The starting design is a 92-residue helical minibinder that rests mainly on its third, fourth and fifth helices against a DUF1569 domain-containing protein from Aliikangiella marina.

Target: MYRYFSIRTLYIVKRRKLLKAGLSASGLLLAGGTTGFYLGRVEDRSILSLDVLSGKLQQLKGETLNSSGDWNPVKVFLHCAKSIEFSMIGFPVHRSSAFKNVVGTSAFSTFASLGKMHHALDEPIPGEDSLRLTDSKVTSTAAAINILLDRINAFTSYQGELKEHFAFGKLSKDEYELAHVMHVYNHLAEIVT

Starting binder: MSIEDFLEKLEDFIEENGILDLFGDEDEELSDEKIEQIAKLFLKFVSKEFPKDSKKKKLQNAVILLMMLAYALKNGKVDEETKEKVFKFIKS

Binder I35, V63, M67 and F89 lie against largely nonpolar target surface, while binder D32 and Q60 add polar contacts. All structures and binding effects here are computed, not measured, and may be mistaken.

The first variant combines A70R, G76A and F89L. A70 grazes target L30, G76 has no stable partner, and F89 rests on target L114. Introducing these replacements lowers predicted affinity, and no reliable binding mode emerges. A bulky charge beside leucine or the lost aromatic ring could be responsible.

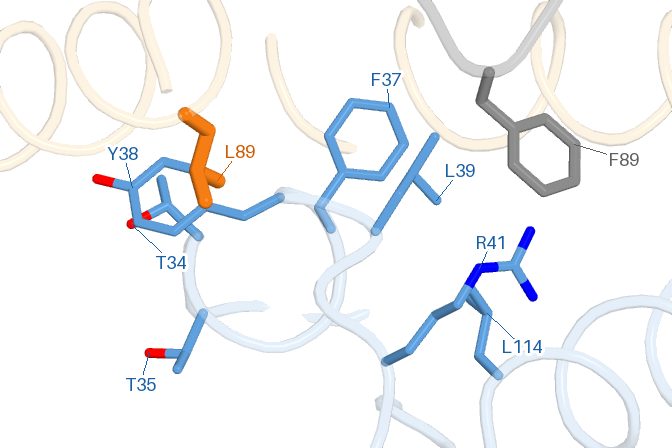
F89L overlaid on the earlier pose near target F37, L39 and L114, with the old side chain gray, the new one orange and target residues blue. Only one of the repeated predictions is pictured each time, with dashes for its possible hydrogen bonds; only those that persist from model to model count as bonds in the text.

Next come E15R, F23V and G76A, at positions with no lasting target contact. With these in place, modelled binding is weaker than for the current lead, still the starting design. Lost contacts cannot explain this, though alanine might restrict a loop that needs glycine's flexibility.

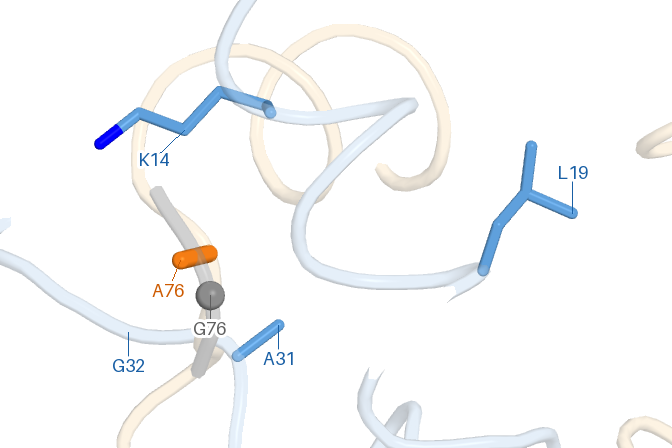
G76A with target K14, L19, A31 and G32.

Another variant carries D32I, A70R and Y71K. D32 forms a salt bridge with target R95 and a hydrogen bond to the target S96 backbone, while A70 and Y71 sit by target L30 and T34. If the binder takes on all three, engagement is expected to be impaired. Isoleucine can make neither of aspartate's polar bonds, although the added positive charges may matter too.

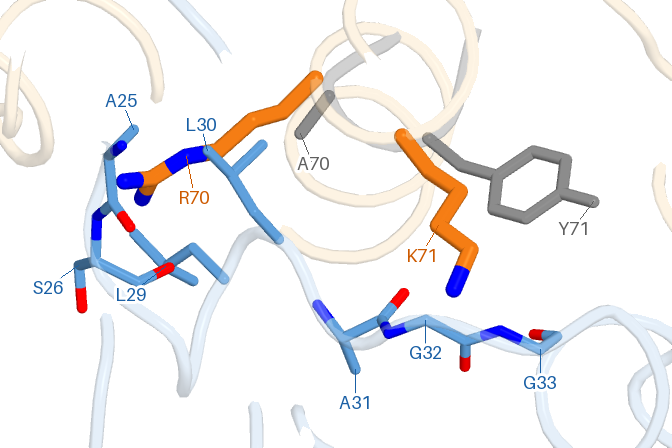
Y71K and A70R overlaid on the earlier pose near target L29, L30 and A31.

D27N, E28D and Q60P alter a free loop residue, one that brushes target S24, and one that hydrogen-bonds to target S109. The predicted effect is weaker binding. Proline is a natural suspect, since it removes the bonding amide and tends to disrupt helices.

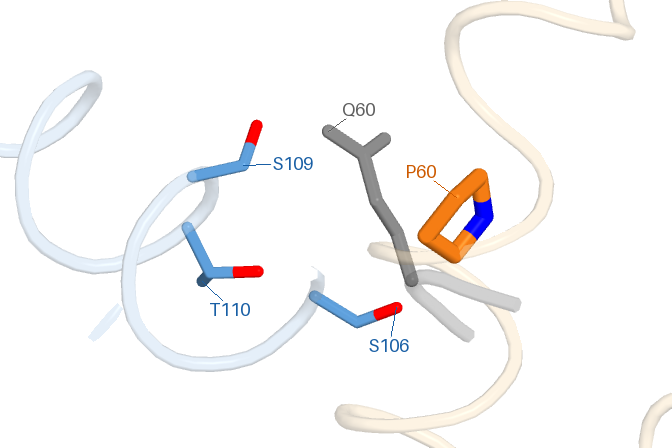
Q60P with target S106, S109 and T110.

I35T, E36R and T82Y replace residues lying against target F99 and V103, A98 and V102, and F37, respectively. This variant's predicted affinity sinks below the current lead's. Its placement is uncertain, but threonine and arginine plausibly suit the greasy target helix around F99 poorly.

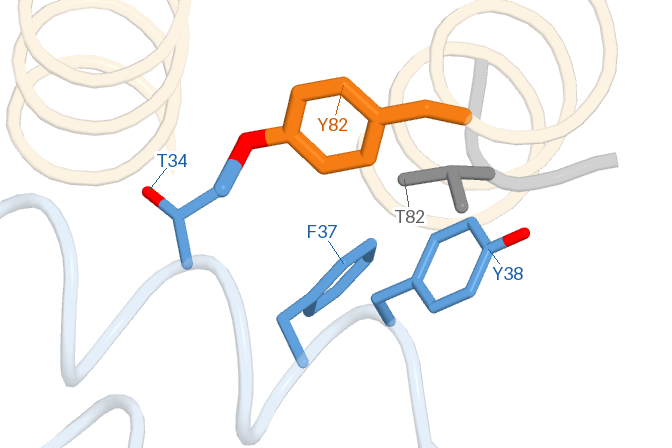
T82Y with target T34, F37 and Y38.

In the L30Y, M67L and K85F variant, the main contact at stake is binder M67 against target F37 and F111. Binder L30 has no regular partner, and K85 skims target L39. The set seems unfavorable to predicted binding. Branched leucine may fit the aromatic rings less well than flexible methionine, or the new rings may interfere.

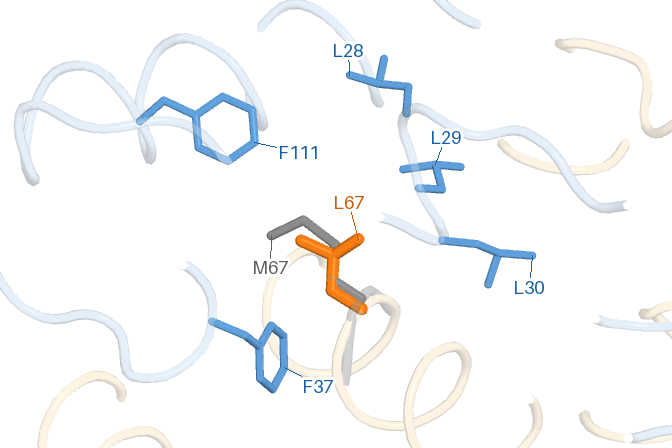
M67L overlaid on the earlier pose near target L30, F37 and F111.

E11R, E15D and E29H change three glutamates: E11 leans on target I7, E15 is free, and E29 brushes target S24 and S26. Introducing them keeps predicted affinity about level, and they are not retained. The binder shifts, and none of the new residues holds a contact, suggesting that these glutamates contribute little directly.

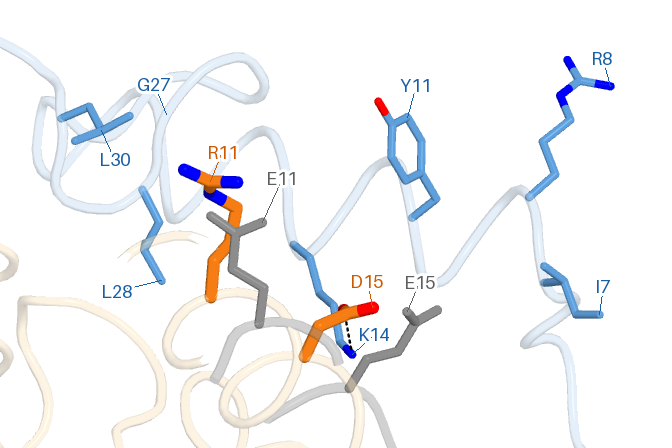
E11R and E15D with target I7, R8, Y11 and K14.

F23I and I35L pair a noncontacting position with one resting on target F99 and V103. With both in place, computed binding is about the same, so the current lead stays. In a shifted pose, binder I23 grazes target K17 and binder L35 keeps target F99. Staying hydrophobic may be enough at position 35.

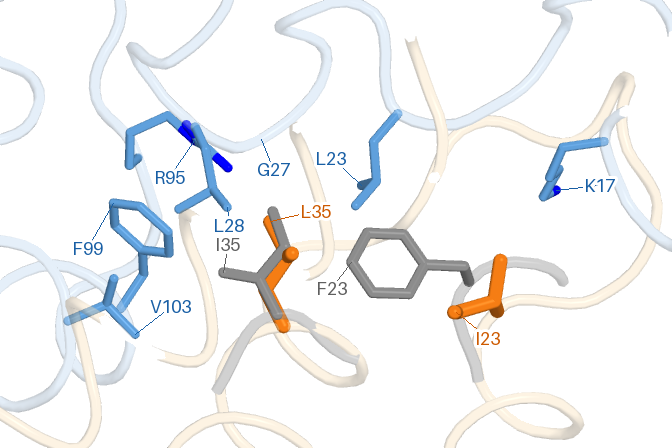
I35L and F23I with target K17, F99 and V103.

D32E and Y71N revisit the partners of target R95 and T34. If the binder takes on this pair, engagement is predicted to suffer. Glutamate keeps the charge, so aspartate's shorter reach, the tyrosine ring, or both may be important.

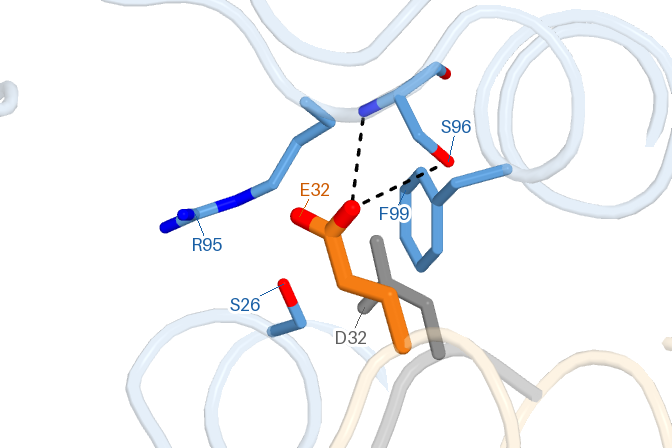
D32E with target R95, S96 and F99.

Q60K and M67E change the hydrogen-bond partner of target S109 and the methionine against target F37 and F111. Binding is expected to weaken. The model finds no convincing arrangement, perhaps because burying a carboxylate among aromatic rings is costly. Lysine also cannot accept hydrogen bonds as glutamine can.

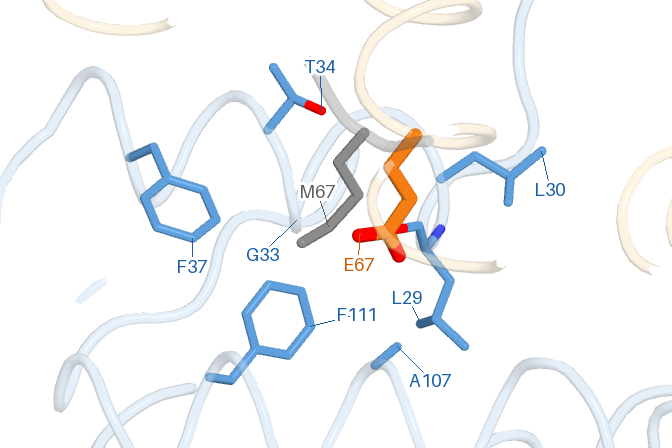
M67E with target L30, F37 and F111.

With D32F and K85H, the old residues are the aspartate bridging to target R95 and a lysine skimming target L39. Computed affinity falls below the current lead's. Like isoleucine and glutamate, phenylalanine may fail to reproduce aspartate's fit, though each came with other replacements.

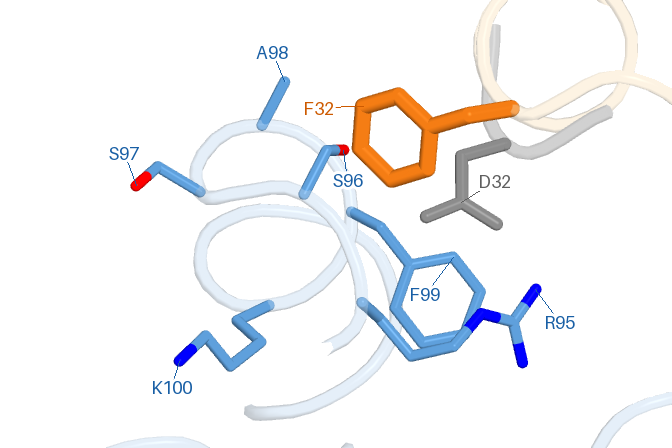
D32F overlaid on the earlier pose near target R95, S96 and F99.

E29T, A39S and G76I follow. E29 lightly touches target S24 and S26, A39 just reaches target V103, and G76 has no consistent contact. The combination appears to work against modelled binding. Such faint contacts explain little, but this is another loss involving the loop glycine.

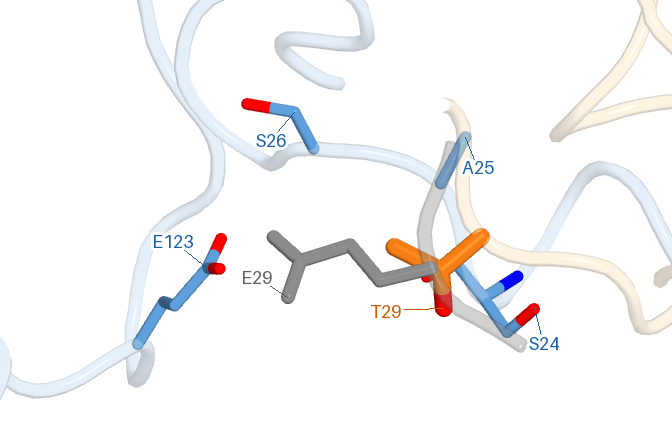
E29T overlaid on the earlier pose near target S24, A25 and S26.

K74R and F89S replace a lysine grazing target G32 and the ring on target L114. Introducing them reduces predicted affinity. Since K74R preserves charge, the lost ring is the likelier cause, consistent with the variant containing F89L.

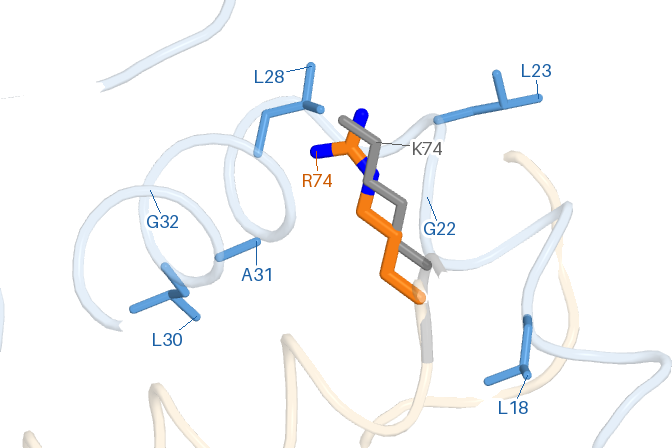
K74R with target L28, A31 and G32.

E8Q, I64V and V78L involve one established contact, binder I64 against target L39 and T110. With these in place, predicted binding is stronger, and this variant becomes the current lead. Q8 stays free, V64 lightly touches target F37 and T110, and L78 brushes target I7 and L10. Elsewhere, binder L66 and M67 gain packing against target L30, and F89 against target T110. The smaller valine may let the fourth helix settle closer, but its role is not isolated.

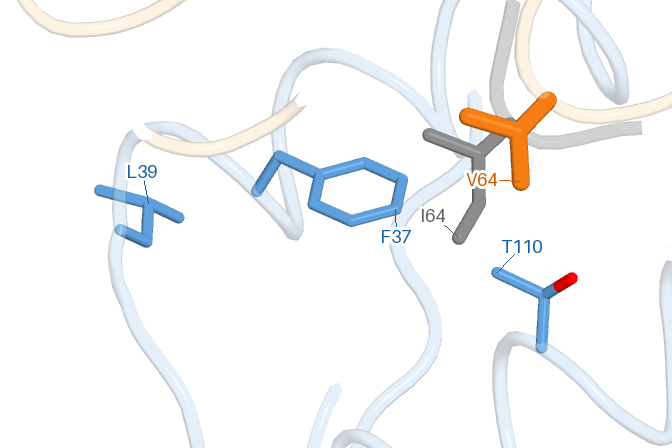
I64V with target F37, L39 and T110.

On that background come E4T, E15R and K83H. Neither glutamate has a stable partner, and K83 skims target I7 and R8. If the binder takes these on, engagement is expected to be impaired, so they are dropped. T4 grazes target R3, H83 grazes target I7 and Y11, and binder L78 settles on target Y11. These contacts do not explain the loss, though trading away acidic residues near the target's basic N-terminal region might.

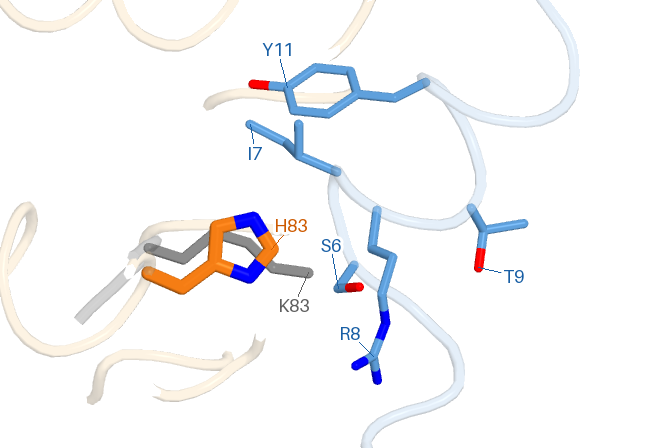
K83H with target I7, R8 and Y11.

E36V and M68Q replace a glutamate lying on target A98 and V102 and a methionine without a lasting contact. The predicted effect is much stronger binding, and both are carried forward. V36 keeps those neighbors and adds target F99, Q68 makes a backbone hydrogen bond to target T34, and binder K74 now rests on target A31. Valine plausibly suits this nonpolar patch better than charged glutamate or the earlier arginine, although M68Q may share the credit.

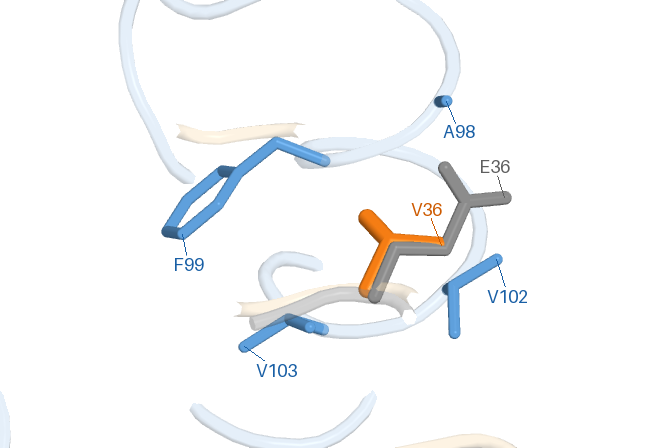
E36V with target A98, F99, V102 and V103.

The best design overall therefore carries E8Q, E36V, I64V, M68Q and V78L. It has a confidently modelled interface and is predicted to bind far better than the start.

Final binder: MSIEDFLQKLEDFIEENGILDLFGDEDEELSDEKIVQIAKLFLKFVSKEFPKDSKKKKLQNAVVLLMQLAYALKNGKLDEETKEKVFKFIKS

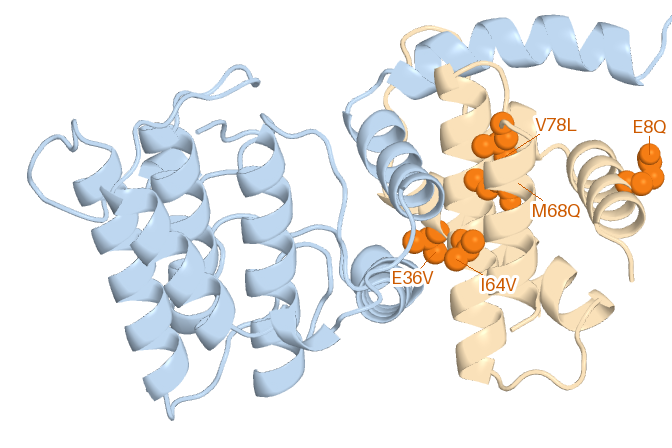
The final complex, with the target pale blue, the binder pale orange and side chains that differ from the start as orange spheres.

For this target, the predictions favor a hydrophobic center with well-placed polar groups around it. Binder positions 35 and 36 suit aliphatic side chains against target F99, V102 and V103. On the binder's fourth helix, V63, a compact V64, L66, a flexible M67 and a small A70 cover target L30, F37 and the stretch from V103 to F111. Aromatic rings are favored at binder 71, against target A31, T34 and T35, and at binder 89, against target F37, T110 and S113.

Around that center, the models favor aspartate at binder 32 for target R95 and S96, and glutamine at binder 60 for target S109. Binder D21 and D25 also pair with target K14 and K17 in the final model. Because every replacement came in a group, the warnings are inferences: avoid charges facing the nonpolar patches, proline in the fourth helix, loss of the rings at 71 and 89, and replacements of binder D32 or G76.